# A nanobody against a Bdellovibrio CopC domain-containing protein

Target, a CopC domain-containing protein from an unclassified Bdellovibrio (possibly a single domain of it): MKNGLLTVLLMFFTSHAFAHAHLQKSEPLKDAQVSKLPDKVVLTFSEDVELAMSKIEVRRQSDHTTLSTGPITHSNEQKNTMEVRITPDANGGSAKYEVQWKAVGTDSHPMKGSYIFTVVTEKK

Starting nanobody (VHH): QVQLQESGGGLVQAGGSLRLSCAASGNTFSILRMGWYRQAPGKEREFVAAINVFGTIDYADSVKGRFTISRDNAKNTVYLQMNSLKPEDTAVYYCASNGPRYWGQGTQVTVSS

Backbone model:
């Protein structure tokens, strides 16, 4: 009799353990300093994401320019990722960039977040 | 393609208020960010305010505390509430989307002293 109660309690705990698409990794990394503006931003999540309901914007902090262009796609066909291209014709030099994102996982619940990365260039 | 249509410009006394509207049409699903730029005679076009699909708002330092941008997602329309207007705010105000990539035709705002 007591074994059935423990099993039910464990099932309830495990069903609450699966939440939403959490950001696990980004390229560039959160708070990274990089030597040049990359040609894309890649986000990796704890579960598969639905691109049609998901969004990424990348913008330069100093002048509010949106650098991200084109559609969001999976990186290397990995369904737990999203990537967006960065225009190479944006004003260069050292700057801070803000990445804002919304990801919709398989449970249809959106997750949102933001982070900064910095480009530090040496002029020569 | 995205089309942007401004309205609400006009002549106003210094210290007064004006509200601009920008309605977007066409491929509005592709819009990540909408906002306002302005151009006074003989000057370069400058950023004023913008709001993105996440609700993040940016203002130029010269308008902070006086201008408020807002959005009606159901109508694909952004608004610029301009209070405490100064003669220096006199310009053609342009609605713009994304980068910016798409522009409206502009609406004249004239602030008399």

The site comprised the target's strand residues K55–E57, R59, H64–T66 and Q100–K102, with loop residues D63 and S68–G70. Numbering is sequential along each chain and follows no antibody scheme. Nothing here was measured: every structure and outcome is a computed prediction.

At the start, the binder's CDR2 laid F54 against target K55, I56 and Q100–K102, with V53 also touching K55. Binder N52 hydrogen-bonded to target E57 and Q100, binder T56 to Q100, and binder D58 formed a salt bridge with target R59. The binder's R33, F47 and D58 surrounded target H64, while its G99 made a backbone hydrogen bond with target T66.

## 1. P100K

With P100K present, the binder's hold on the target was predicted to tighten. The CDR3 proline had made no lasting contact, whereas lysine formed a salt bridge with target D63, which probably outweighed the nearby positive charge of target R60.

Elsewhere, binder Y37 gained a hydrogen bond to the D63 backbone, binder L32 met target T66, and binder R33 shifted its packing from target H64 to R59. This candidate became the parent sequence.

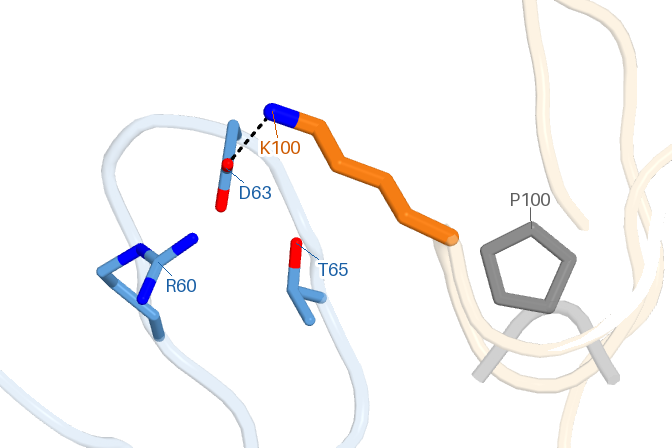
P100K near target R60, D63 and T65, with the old side chain gray, the new one orange and target residues blue. Here and below, any dashes link polar atoms that lie close in one sampled model; the text goes by what most predictions agree on, which may be fewer bonds.

## 2. K100H/R101Y

The K100H/R101Y binder was expected to bind far less avidly than the parent sequence. In the parent's CDR3, K100 paired with target D63 and R101 hydrogen-bonded to target T69. The candidate could not be placed reliably. Histidine, mostly uncharged at neutral pH, is a poor salt-bridge partner, although its effect could not be separated from the tyrosine's.

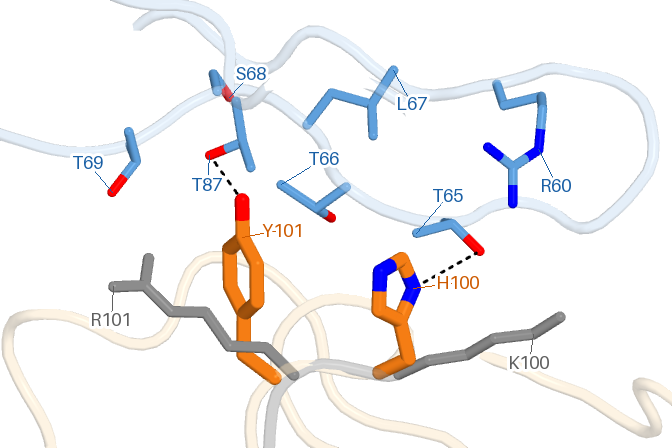
K100H/R101Y near target R60, T65–T69 and T87.

## 3. N98L/G99L/R101W

The N98L/G99L/R101W form performed far worse than the parent sequence in the predictions. Binder N98 had rested against target T66, G99 had grazed target H64–T66, and R101 had bonded to target T69. No dependable binding mode emerged. Three hydrophobic replacements may have disturbed the way CDR3 lay along this polar stretch.

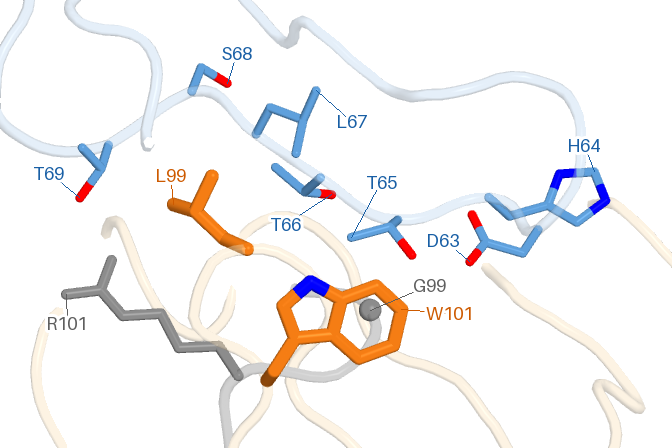
G99L and R101W near target D63–T69, with the candidate overlaid on the parent's pose.

## 4. D58I/R101Q

The D58I/R101Q variant's modelled grip was much tighter than before. In the parent, the CDR2 residue D58 touched target H64 but no longer showed its original salt bridge. Isoleucine lay against both H64 and R59, plausibly offering nonpolar contact without the cost of shielding a carboxylate from water.

In CDR3, Q101 gave up the arginine's hydrogen bond to target T69 and found no regular partner. Meanwhile binder N98 gained a backbone-to-backbone hydrogen bond with target T66, and binder K100 settled against target D63. Neither mutation was tested alone, and both passed into the new parent sequence.

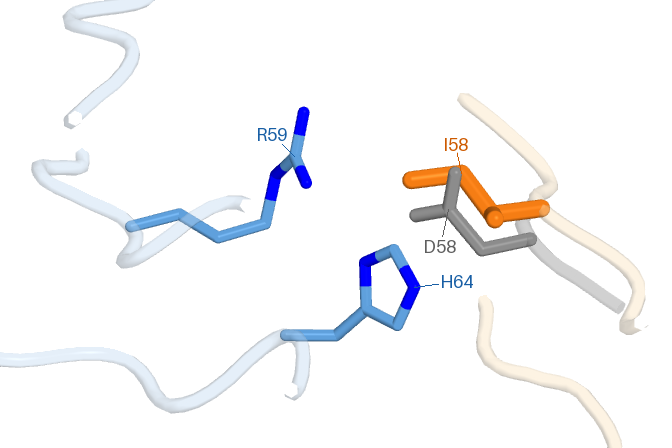
D58I beside target R59 and H64.

## 5. L32F

The model suggested that L32F greatly hindered recognition of the target. The CDR1 leucine had sat against target E57 and T66, and with phenylalanine the binder's position became uncertain. The larger, stiffer ring may have required an adjustment that CDR1 did not make in this background.

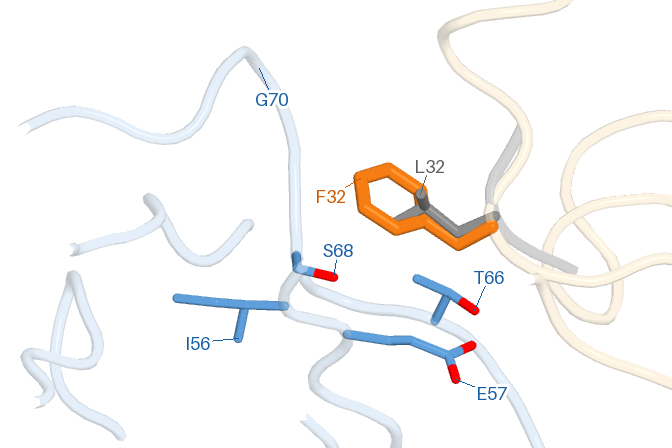
L32F near target I56, E57, T66, S68 and G70.

## 6. N52T/F54Y/G99P

Given N52T/F54Y/G99P, the binder's predicted hold loosened sharply. Binder N52 had linked target E57 and Q100, F54 had covered the patch around target I56 and W101, and G99 had skirted target H64–T66. No credible complex was obtained. Threonine's shorter reach, tyrosine's added hydroxyl or proline's constrained backbone could each have contributed.

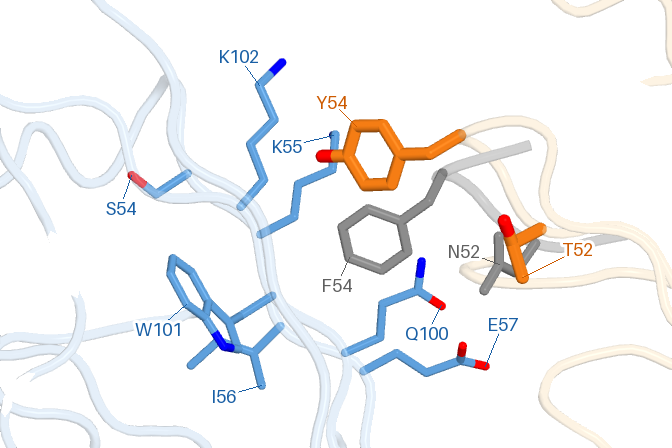
N52T and F54Y near target S54–E57 and Q100–K102, with the candidate overlaid on the parent's pose.

## 7. G99R

The binder with G99R was predicted to bind much less avidly than the parent sequence. Glycine had only brushed target H64–T66, yet replacing it left no reliable arrangement. Light contact need not mean spare room: this CDR3 position may depend on having no side chain, or on backbone angles that favor glycine.

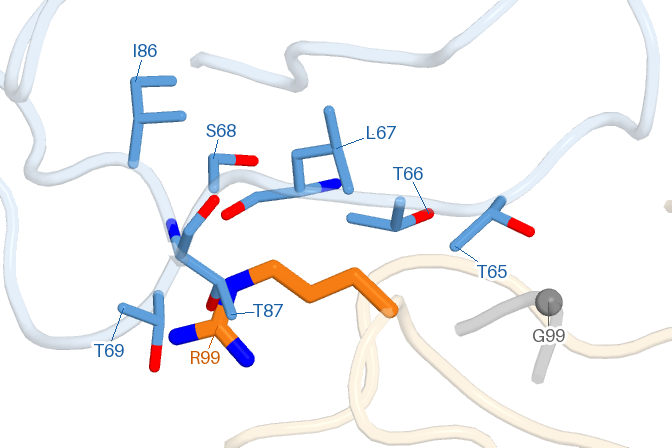
G99R near target T65–T69, I86 and T87, with the candidate overlaid on the parent's pose.

## 8. L32F/V53I

In the computed comparison, the L32F/V53I form fell far below the parent sequence. Binder I53 touched target K55 as valine had, but F32 only skimmed target I56 and T66, losing the leucine's closer contact with E57 and T66.

Binder F29 now lay against target G70 and P71, binder R33 moved its packing from target R59 to H64, and binder K100 lost target D63 altogether. The binder appeared to have shifted, gaining contact for CDR1 at the expense of the CDR3 salt bridge.

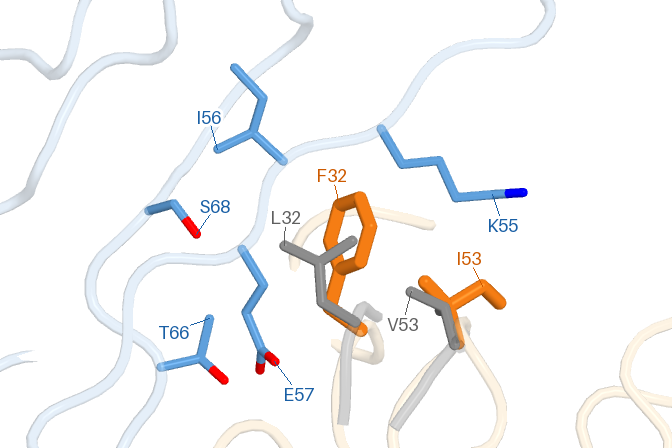
L32F/V53I near target K55–E57, T66 and S68.

## 9. G99H

The G99H variant's predicted grip was far looser than the parent's. Glycine's light contact with target H64–T66 gave way to an unresolved binding mode. Histidine is shorter than arginine and mostly neutral, so the shared result pointed to bulk or backbone geometry more than charge.

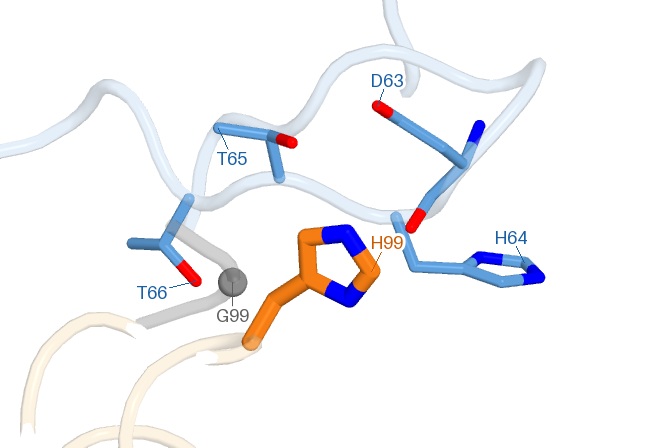
G99H beside target D63–T66.

## 10. L32D/R33K/F54G

According to the model, L32D/R33K/F54G severely hindered recognition. Binder L32 had touched target E57 and T66, R33 had formed a salt bridge with E57 while leaning on target R59, and F54 had contacted both target K55–I56 and Q100–K102.

The candidate had no trustworthy placement. Aspartate could have repelled E57, lysine lacks arginine's flat, multiply hydrogen-bonding head, and glycine removed the aromatic ring. Their separate costs remained unknown.

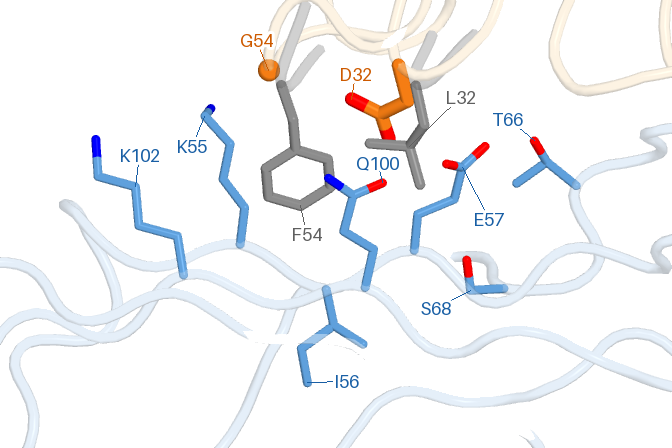
L32D and F54G near target K55–E57, T66, S68, Q100 and K102, with the candidate overlaid on the parent's pose.

## 11. F29D/L32F/V53I

With F29D/L32F/V53I in place, the binder's hold was expected to tighten. Binder F32 kept the leucine's contacts with target E57 and T66 and extended to S68 and T69. Binder I53 still lay against target K55 and added a backbone hydrogen bond to it, while binder R33 gained a hydrogen bond to T66.

This candidate differed from candidate 8 only by F29D, so that CDR1 mutation reversed the outcome in this background. Yet D29, like the parent's F29, made no persistent target contact. It may have reshaped CDR1, or removed the competing contact that F29 made with target G70 and P71 in candidate 8. All three mutations entered the parent sequence.

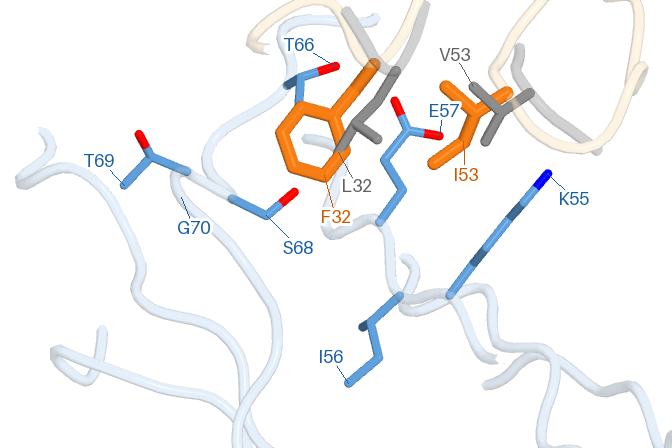
L32F and V53I near target K55–E57, T66 and S68–G70.

## 12. N52S/N98G/G99L

The N52S/N98G/G99L binder was computed to bind far less avidly than the parent sequence. Binder N52 had bonded to target E57 and Q100, N98 had held target T66 through backbone and packing contacts, and G99 had passed lightly over target H64–T66. No well-defined complex was found. Serine may have been too short to link both partners, and placing glycine at 98 evidently did not make up for the other changes.

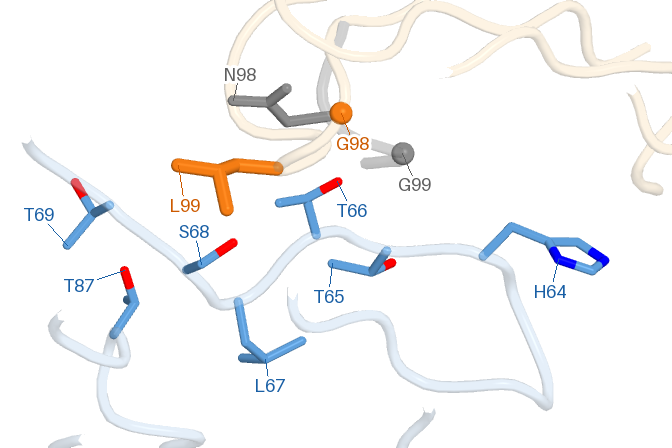
N98G and G99L near target H64–T69 and T87, with the candidate overlaid on the parent's pose.

## 13. F54E

The F54E form was predicted to perform far worse than the parent sequence. The binder's phenylalanine had spread across target K55, I56, Q100, W101 and K102, and with glutamate the binder could not be positioned reliably. Although the two lysines might seem to invite an acid, the patch apparently favored a flat, nonpolar ring, which can lie along their hydrocarbon stems.

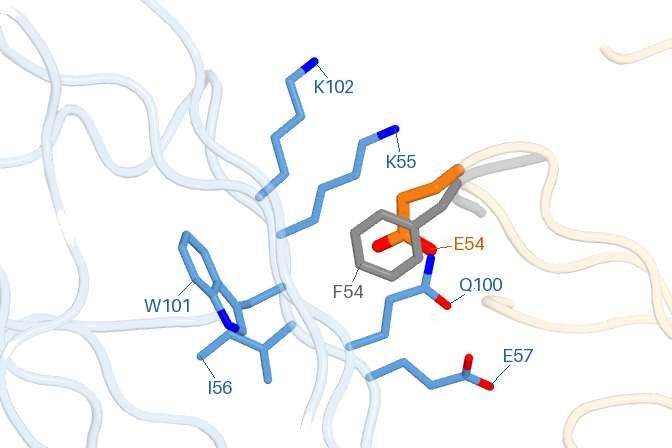
F54E near target K55–E57 and Q100–K102, with the candidate overlaid on the parent's pose.

## 14. N98L

The N98L variant's computed grip was much looser than the parent's. Asparagine had lain against target T66 and bonded to it through the backbone, whereas leucine gave no settled binding mode. Leucine has the same backbone groups, so that bond alone did not explain the result. The asparagine side chain may have helped to shape CDR3.

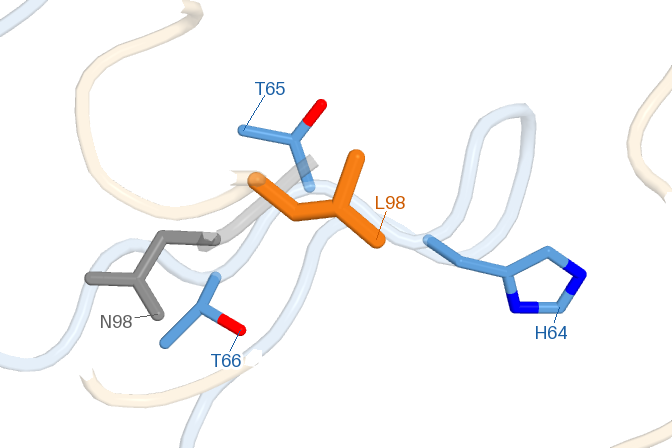
N98L beside target H64–T66.

## 15. T56D/N98Q/G99L

The model indicated that T56D/N98Q/G99L strongly hindered recognition. Binder T56 had hydrogen-bonded to target Q100, while N98 and G99 had run alongside target T66. The candidate's placement was doubtful. The added charge at 56 or the longer amide at 98 may have mattered, but the accompanying loss of G99 prevented a verdict on either.

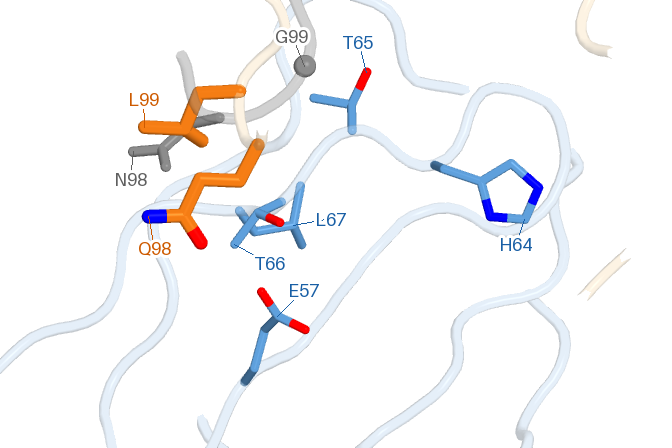
N98Q and G99L near target E57 and H64–L67.

## 16. G99L

With G99L alone, the binder's hold was predicted to loosen greatly. Glycine's faint contact with target H64–T66 was again replaced by no reliable arrangement. Charged, aromatic and aliphatic side chains had now each fared poorly here, consistent with a need for glycine. This mutation may have been enough to account for candidates 3, 12 and 15.

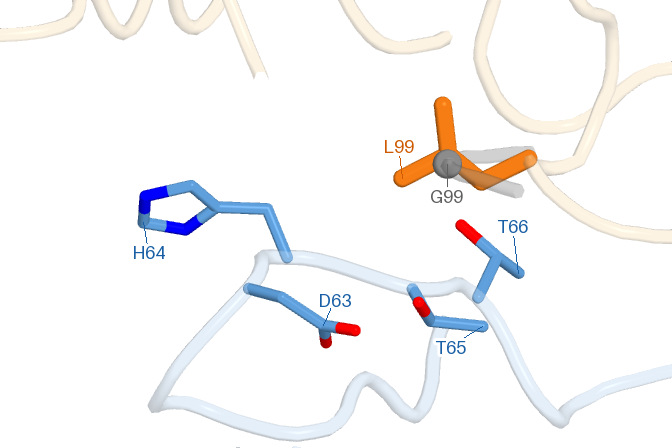
G99L beside target D63–T66.

## The resulting design

Candidate 11 was the best overall, carrying F29D/L32F/V53I/D58I/P100K/R101Q. It was predicted to bind far better than the starting nanobody, with a confidently modelled interface.

Final sequence: QVQLQESGGGLVQAGGSLRLSCAASGNTDSIFRMGWYRQAPGKEREFVAAINIFGTIIYADSVKGRFTISRDNAKNTVYLQMNSLKPEDTAVYYCASNGKQYWGQGTQVTVSS

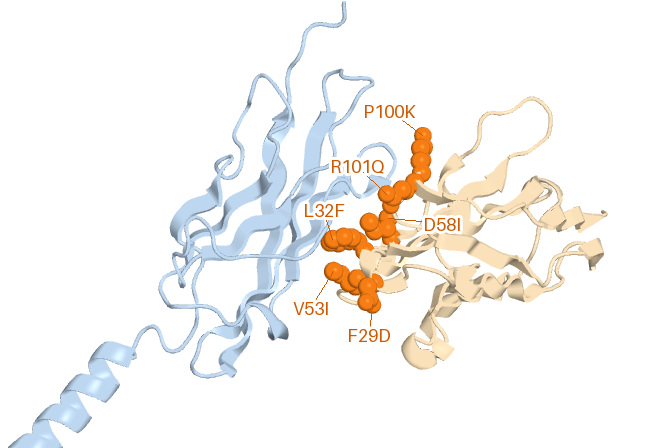
The whole final complex, with the target pale blue, the binder pale orange and side chains that differ from the start as orange spheres.

## What the target asks of a binder

In CDR2, the predictions favored an aromatic ring at binder position 54, over target K55, I56 and Q100–K102. The polar N52 and T56 supplied hydrogen bonds to target Q100, with N52 also reaching E57. Nonpolar side chains accompanied them, I53 against target K55 and I58 joining framework F47 against target H64, although neither isoleucine was tested alone.

In CDR1, the favored design paired R33 with target E57 and laid F32 across target E57, T66, S68 and T69. That ring helped only in a candidate that also carried D29 and I53. In CDR3, the predictions favored asparagine at 98 against target T66, glycine at 99, and a positive lysine at 100 for target D63, whose backbone also bonded to framework Y37. Position 101 needed no direct contact.

The predictions argued against bulky side chains at binder position 99, leucine at 98, glutamate at 54, and introducing F32 while F29 remained.